# A minibinder against an EcoO109IR domain-containing protein

The target was a type II restriction endonuclease EcoO109IR domain-containing protein.

Target sequence: MKKLNLKDVSLYVEKNIGTFHEKRIQSLDGLQLSQVLKRKNPYLFKAKYVLTAEQIIKGLVDAHISSNEETIFGDWLEGLAIFINNKVYDGRKSGITGIDLEFDNNGIRNIVTIKSGPNWGNSSQIAKMVADFKTAKKALRTSNSQLNIVAVNGCCYDKDGKPDKGDYFKYCGQQFWDFISGDSELFTEIIEPLGHNAKEKNDDFVKSYSQMINKFTKDFANIYCKDNGDIDWEKLVRFNSATVEPKKKPPHRVVRSFYIPAPTPPTMRVRSGRCYKSARSTESFA

Starting binder sequence: GDEELAELLLDFQARLAGYGMKFEQLFERLEEALEKADKEGGDDAEEKKREIRREFRRKFRQLARQFRRMLRRYRRKFRKLLR

Backbone model:
Amino acid sequence: MKKLNLKDVSLYVEKNIGTFHEKRIQSLDGLQLSQVLKRKNPYLFKAKYVLTAEQIIKGLVDAHISSNEETIFGDWLEGLAIFINNKVYDGRKSGITGIDLEFDNNGIRNIVTIKSGPNWGNSSQIAKMVADFKTAKKALRTSNSQLNIVAVNGCCYDKDGKPDKGDYFKYCGQQFWDFISGDSELFTEIIEPLGHNAKEKNDDFVKSYSQMINKFTKDFANIYCKDNGDIDWEKLVRFNSATVEPKKKPPHRVVRSFYIPAPTPPTMRVRSGRCYKSARSTESFA
Amino acid sequence: GDEELAELLLDFQARLAGYGMKFEQLFERLEEALEKADKEGGDDAEEKKREIRREFRRKFRQLARQFRRMLRRYRRKFRKLLR
Repeated sequence: MKKLNLKDVSLYVEKNIGTFHEKRIQSLDGLQLSQVLKRKNPYLFKAKYVLTAEQIIKGLVDAHISSNEETIFGDWLEGLAIFINNKVYDGRKSGITGIDLEFDNNGIRNIVTIKSGPNWGNSSQIAKMVADFKTAKKALRTSNSQLNIVAVNGCCYDKDGKPDKGDYFKYCGQQFWDFISGDSELFTEIIEPLGHNAKEKNDDFVKSYSQMINKFTKDFANIYCKDNGDIDWEKLVRFNSATVEPKKKPPHRVVRSFYIPAPTPPTMRVRSGRCYKSARSTESFA
Repeated sequence: GDEELAELLLDFQARLAGYGMKFEQLFERLEEALEKADKEGGDDAEEKKREIRREFRRKFRQLARQFRRMLRRYRRKFRKLLR
């Protein structure tokens, strides 16, 4: 166990935080109007008496951006956590399915999955994680049958008063940063460097955001507003919720009368409801 | 079977070792905190040490409660496997 040098952490953040800012802006370039329209309940906007295209677009886009930023930053935070653990315990990114970090401490192999926050994990996701821990223990014990292995679900923020969950420990926030570094105060010491060049990068983001809001509002108005200026709620609801017929009709031609055309060519790249899971797929445990 | 029992015993051993390490860490941090208070000295050093001991006593009790729950959990797992 080596003592953590906070200067190394600050230098890592300064060198690497630019990747978060770059991906944050790049995520706007890839966003399609059709993606955001699929993900929200149109009945709620009607019930709230939302009347303008801009109000709908800002609501949908802001929710998407917030979720996407948490994902991008969560992946970045995982990298920081692995870096810190490497400096203290010689820990490494794991090659085992479902395990992000492995390190040894006093004869105990820790196998760690890292999440940005505690809000993941319905019962199905937790069951999969527990199965992945069990599989990882068996794999590790093939080469060392007596290995003491402790499974940890790490969350970078929040708090949890009952870390022992039975089959694993769940460490959130201060407990997580303490666990991976041996420093009980690290969780507060890492915040200052995160502001490196943040103002300038946020100004760039705001410019891209404003352009996207204008573009989506224009496209929404052209597609989903009537000539009299009212929102065409039927058309919007049909795009969002109409039953899609399987395309197993005879080979003559696919009838397209129930499709709402995507507003831009890249809409065929939408992955909603059909997420590609082969890289993160584990066997369905049953 | 014998294989399931062996896996359960290994998991239990690892949990015992993990809790042992957690208790050792708490003891080490208690000793470090008390040593720091002695090095700083001053009129309030003994009061600081009493506060440190109270804080760590709470932490030890909390960890001991978790440890006892773990022991009960594994007693149930062994009983279920061996019936």

All structures and binding effects described here were computed, not measured in a laboratory.

## The Asp164 loop and the Tyr171 strand

The first mutant, R73L, was predicted to be affinity-neutral. Arg73, on the binder's second helix, had formed a salt bridge with the target's Asp164 and rested against Gly166. Leucine kept only the Gly166 contact. The bridge appeared dispensable, perhaps because the binder's Arg15 also paired with Asp164. The starting sequence remained the working design.

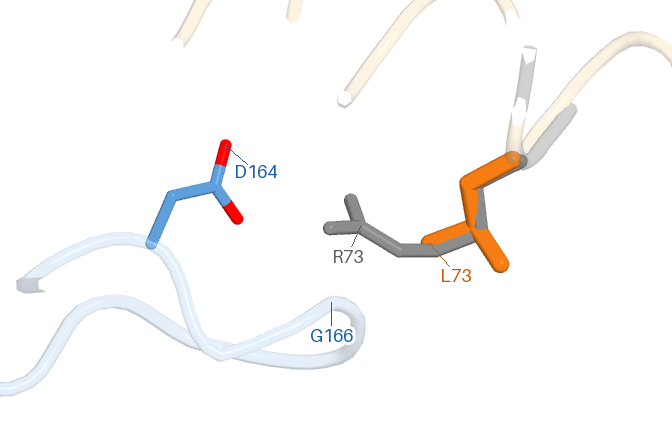
R73L beside the target's Asp164 and Gly166, with the old side chain in gray, the new one in orange and target residues in blue. Here and below, any dashes link polar atoms that lie close in one sampled model; the discussion ignores those that don't recur across predictions.

From what the model said, K22N+R29Q likely diminished binding. On the binder's first helix, Lys22 had lain against the target's Phe169 and hydrogen-bonded to Tyr171, and asparagine engaged only Tyr171. Arg29 had made a salt bridge to the target's Asp178 and a hydrogen bond to the Gly182 backbone, whereas neutral glutamine hydrogen-bonded to Asp178 and touched Ser184. The binder shifted, gaining some packing but losing the bridges from its Asp11 to the target's Lys137 and Arg141. Either replacement could have been responsible, and neither was kept.

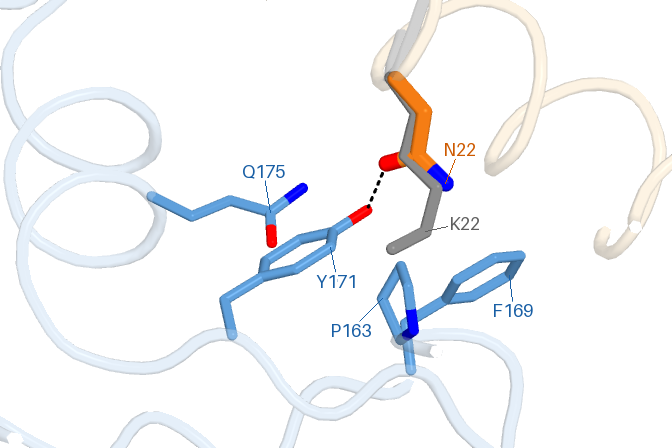
K22N near the target's Pro163, Phe169 and Tyr171, with the old binder laid onto the new pose.

## Around Arg141 and Asn148

Following L10A+Q13R, the target was expected to be bound better than by the working design. Leu10, on the binder's first helix, had packed against the target's Arg141 and Gln146, and the smaller alanine reached only Arg141. The binder's Gln13 had hydrogen-bonded to the target's Asn148, while arginine merely grazed Gln146 and Asn148. These thinner contacts did not explain the gain, though alanine and arginine are both good helix formers. The pair entered the working design with their separate contributions unknown.

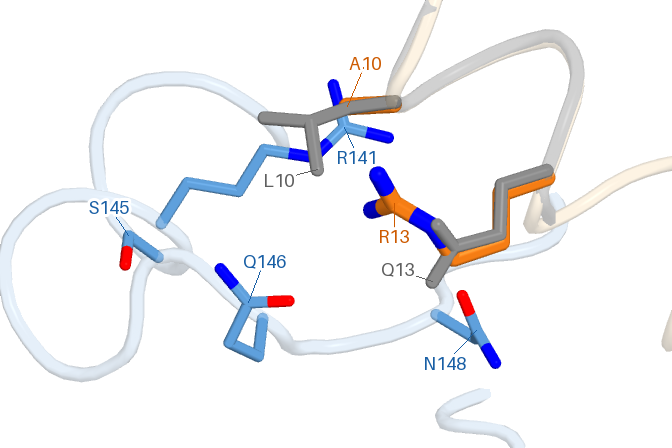
L10A+Q13R facing the target's Arg141, Gln146 and Asn148.

## Along Pro163, Phe169 and Tyr171

R15Y was modelled as an affinity-neutral change. The binder's Arg15 had paired with the target's Asp164, hydrogen-bonded to the Gly166 backbone and lain against Phe169. Tyrosine gave up the salt bridge but held Gly166 and Phe169 and added a hydrogen bond to the Tyr168 backbone. Farther off, the binder's Glu3 picked up a bridge to the target's Lys138. A ring tipped with a hydroxyl could apparently stand in for arginine, but the working design kept Arg15.

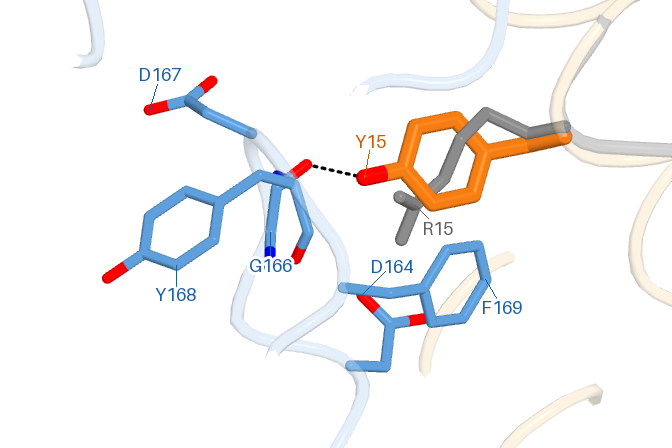
R15Y among the target's Asp164, Gly166, Tyr168 and Phe169.

According to the model, Q66M likely had no effect on binding. Glutamine and methionine, on the binder's second helix, both leaned on the target's Pro163. A proline ring needs no polar partner, so side chains of similar length probably served equally well. Gln66 stayed.

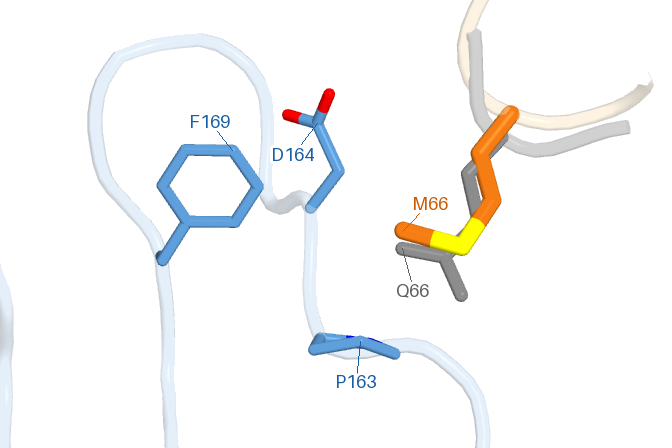
Q66M next to the target's Pro163, Asp164 and Phe169.

With K22L, the target was predicted to be bound far worse than by the working design. The binder's Lys22 had hydrogen-bonded to the target's Tyr171, while leucine nestled against Pro163, Phe169, Tyr171 and Gln175. That looked attractive locally, but the binder moved. Despite some new packing elsewhere, its Glu7, Ala10 and Ala14 lost their respective contacts with the target's Lys138, Arg141 and Asn148. Accommodating the shorter side chain seemed to cost the helix its seating farther along, and Lys22 was retained.

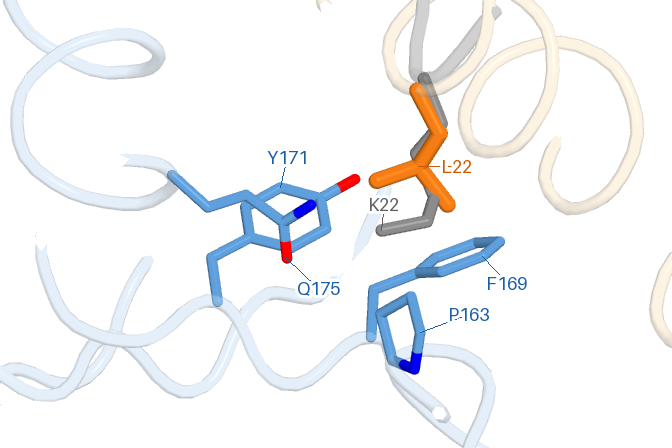
K22L among the target's Pro163, Phe169, Tyr171 and Gln175, with the old binder laid onto the new pose.

R15M was computed to be a strongly affinity-reducing change, and it was discarded. Where the binder's arginine had engaged the target's Asp164, Gly166 and Phe169, methionine found no lasting partner, and the pose changed. Since tyrosine had been tolerated, the missing charge was unlikely to be the whole cause. Arginine and tyrosine both offer a flat group and can donate a hydrogen bond to the loop backbone, and methionine does neither.

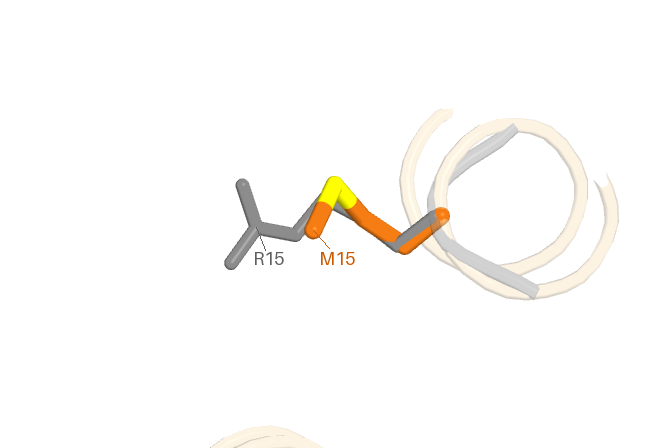
R15M, with the old binder laid onto the new pose and no target residue close enough to draw.

## The second helix and the rim

The model suggested that F60Y left binding about the same. Neither phenylalanine nor tyrosine at this position on the binder's second helix made sustained contact with the target, so the added hydroxyl presumably had little to contribute. Phe60 was left in place.

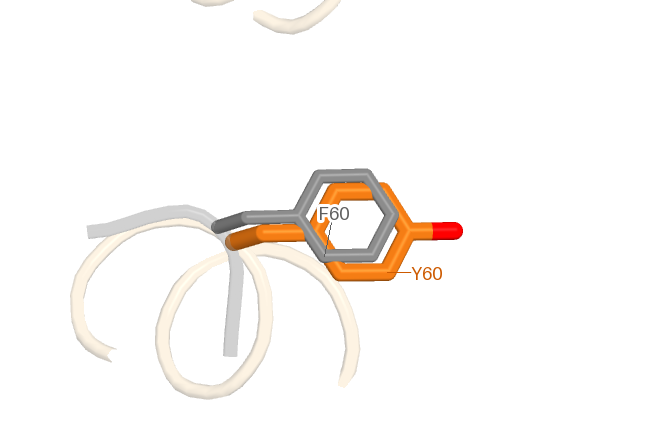
F60Y, with no target residue close enough to draw.

Following E3R+Q62R, binding was expected to be much weaker than with the working design. Position 3, near the binder's N-terminus, had no stable target contact as either glutamate or arginine. Gln62, on the second helix, had hydrogen-bonded to the backbone of the target's Gly161, and arginine lost that bond without finding another. This seemed a small loss for so large an effect. Reversing a charge near the target's basic helix might also have hurt, but the replacements were not separated, and both were dropped.

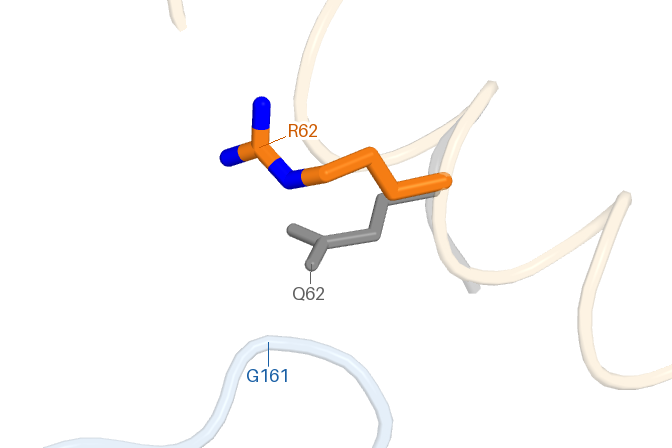
Q62R near the target's Gly161.

## From Lys138 to Asp178

The K22V+R29N mutant was predicted to reduce affinity sharply. Valine exchanged the hydrogen bond between the binder's Lys22 and the target's Tyr171 for packing on Pro163 and Tyr171. Asparagine lost Arg29's hold on the target's Asp178 and Gly182 and only brushed Gln174 and Ser184. The binder slid again, making some new contacts but breaking the bridges from its Glu7 and Asp11 to the target's Lys138 and Lys137. Every mutant that shortened position 22 had now moved the pose, although the share owed to position 29 was unknown. Neither replacement was adopted.

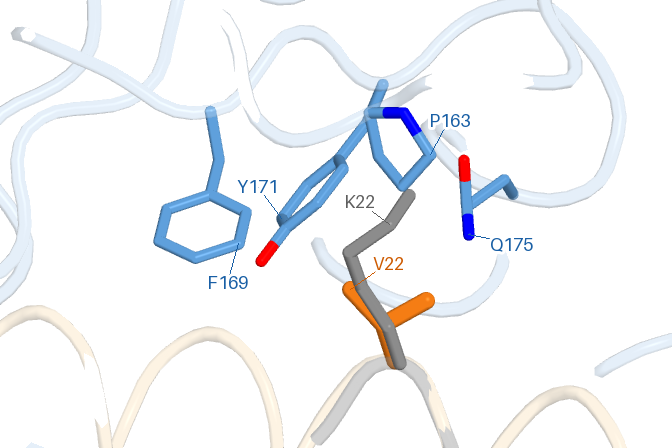
K22V near the target's Pro163, Phe169 and Tyr171, with the old binder laid onto the new pose.

From the model, E7Y+M21V likely made no difference to binding. The binder's Glu7 had formed a salt bridge with the target's Lys138, and tyrosine instead lay along Lys134, Lys137 and Lys138, whose long aliphatic stems can cradle a ring. The binder's Met21 had touched the target's Asn105 and Ile108, while valine touched Asn106. Binder Asp11 also let go of target Arg141, and binder Ala17 of target Ile108. Gains and losses may have cancelled, and the working design was unchanged.

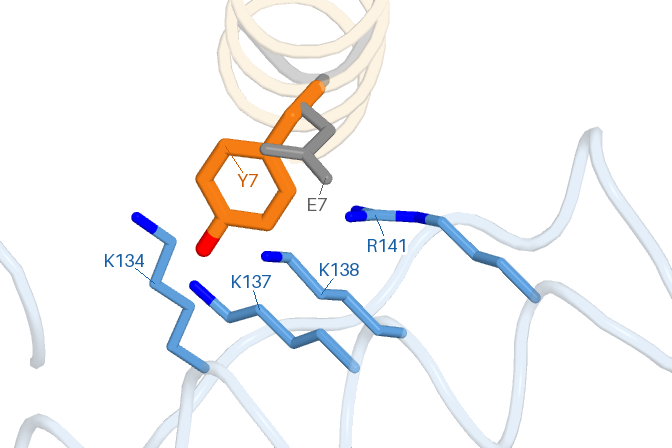
E7Y beside the target's Lys134, Lys137, Lys138 and Arg141.

After E7K+R29I, the target was predicted to be bound far less well, and the mutant was set aside. The binder could not be placed reliably, so no new contacts could be read. Glu7 had paired with the target's Lys138, and Arg29 with Asp178. Lysine would put a positive charge against a basic helix, and isoleucine would offer the aspartate no polar partner. Either or both could plausibly have unseated the binder.

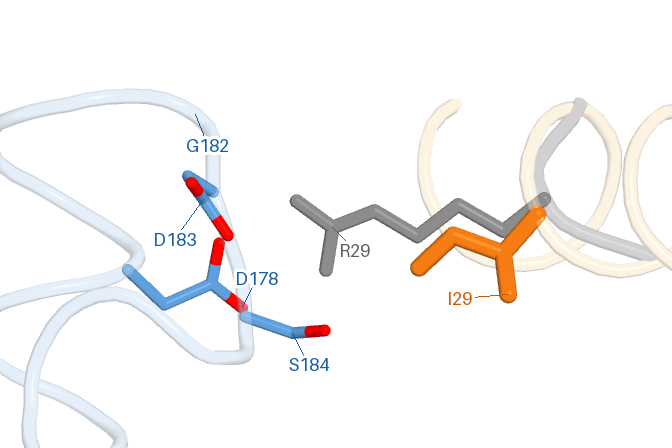
R29I near the target's Asp178, Gly182 and Ser184, with the mutant laid onto the earlier design's pose.

## The strands at Ile108 and Val150

G18Y was modelled as an affinity-enhancing change. Gly18, midway along the binder's first helix, had scarcely reached the target's Ile108 and Val150. Tyrosine packed against both and against Phe169, and it hydrogen-bonded to Tyr171, which the binder's Lys22 released. The ring probably filled an empty hydrophobic space while its hydroxyl satisfied a polar neighbour, and removing a glycine may also have steadied the helix. Tyr18 joined the working design.

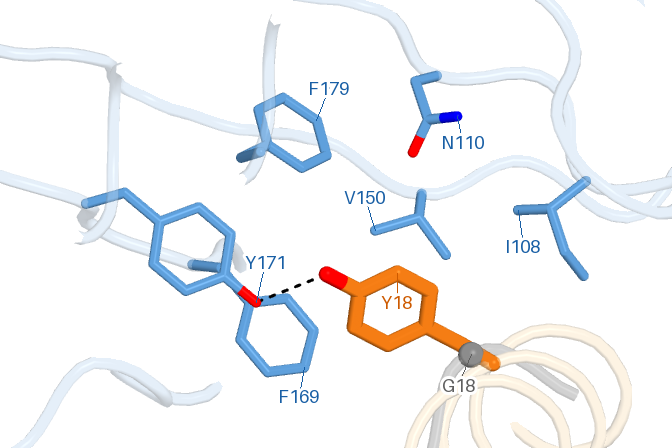
G18Y among the target's Ile108, Val150, Phe169 and Tyr171.

## The Asp164 loop and the basic helix

On this background, the model indicated that R15Y+Q66M likely had no effect on binding. The binder's Tyr15 again traded the salt bridge with the target's Asp164 for a backbone hydrogen bond to Tyr168, keeping Gly166 and Phe169. Met66 sat on the target's Pro163 as glutamine had. Replacements that had been neutral apart were neutral together, and neither was carried forward.

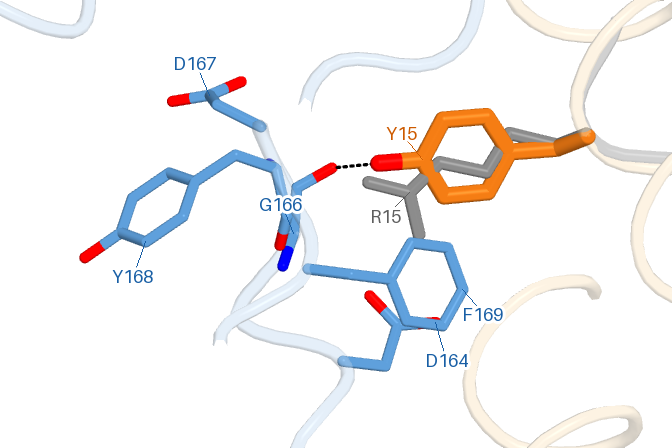
R15Y with the target's Asp164, Gly166, Tyr168 and Phe169.

With R15Y alone, the target was expected to be bound about as well as by the working design. In place of arginine's bridge to the target's Asp164, the tyrosine once more reached the Tyr168 backbone, while holding Gly166 and Phe169. The binder's nearby Tyr18 had evidently not altered the trade, and Arg15 stayed.

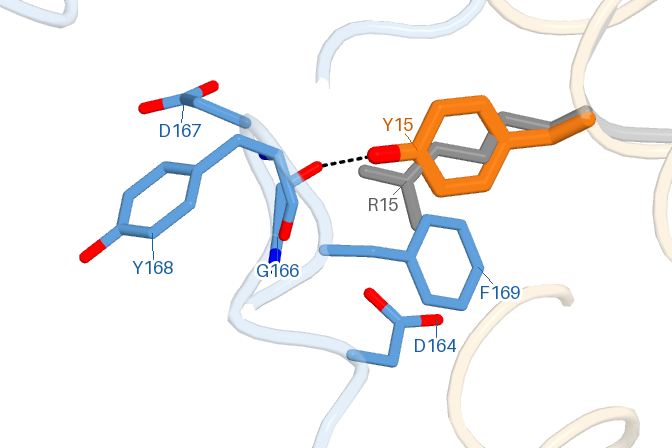
R15Y against the target's loop from Asp164 to Tyr168 and the adjoining Phe169.

D11E was predicted to be affinity-neutral. Like the binder's Asp11, glutamate formed salt bridges with the target's Lys137 and Arg141. It added packing on Lys137, while the binder's Ala14 lost contact with the target's Ile149. These flexible basic partners seemed to accept either length of acid, and Asp11 was retained.

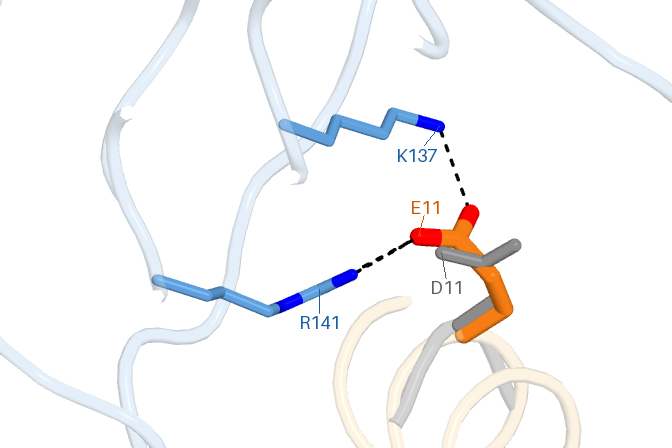
D11E facing the target's Lys137 and Arg141.

## What the target wants from a binder

The best design carried L10A+Q13R+G18Y. It was predicted to bind far better than the starting design, with a confidently modelled interface.

Final binder sequence: GDEELAELLADFRARLAYYGMKFEQLFERLEEALEKADKEGGDDAEEKKREIRREFRRKFRQLARQFRRMLRRYRRKFRKLLR

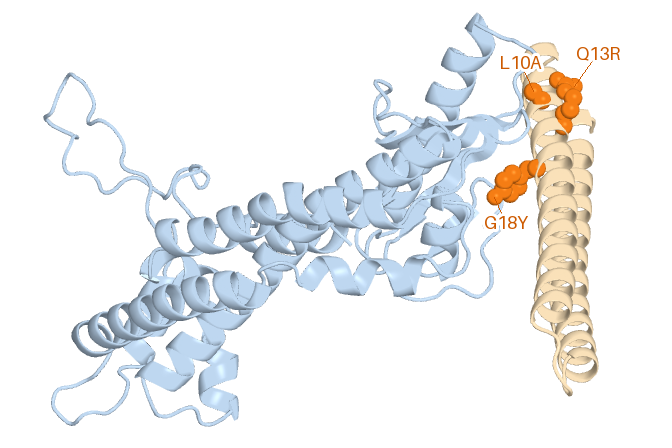
The final complex, with the target in pale blue, the binder in pale orange and side chains that differ from the start as orange spheres.

The predictions favor a binder whose first helix carries most of the interface, with complementary charges toward each end. Glu7 and an acid at position 11 suit the target's Lys137, Lys138 and Arg141, although tyrosine at 7 was tolerated alongside M21V. Arg29 suits the target's Asp178, though it was never replaced alone.

In the middle, the predictions favor Tyr18 against the target's Ile108, Val150, Phe169 and Tyr171, the only gain traced to a single replacement. Position 15 needs a large hydrogen-bond donor, arginine or tyrosine, for the Gly166 backbone. The binder's Ala14, Ala17, Tyr19 and Met21 line the same face, and Ala10 with Arg13 is favored as a pair. The second helix contributes at the edge, through Lys77 against the target's Asp167 and the more tolerant positions 66 and 73.

The predictions argue against methionine at 15 and against shorter side chains at 22, at least while position 18 is glycine. They also disfavor the mutants that made positions 3 or 7 basic or stripped the charge from 29, though each carried another replacement. Extra hydrophobic contact is favored where it fills a gap and leaves the rest of the helix seated.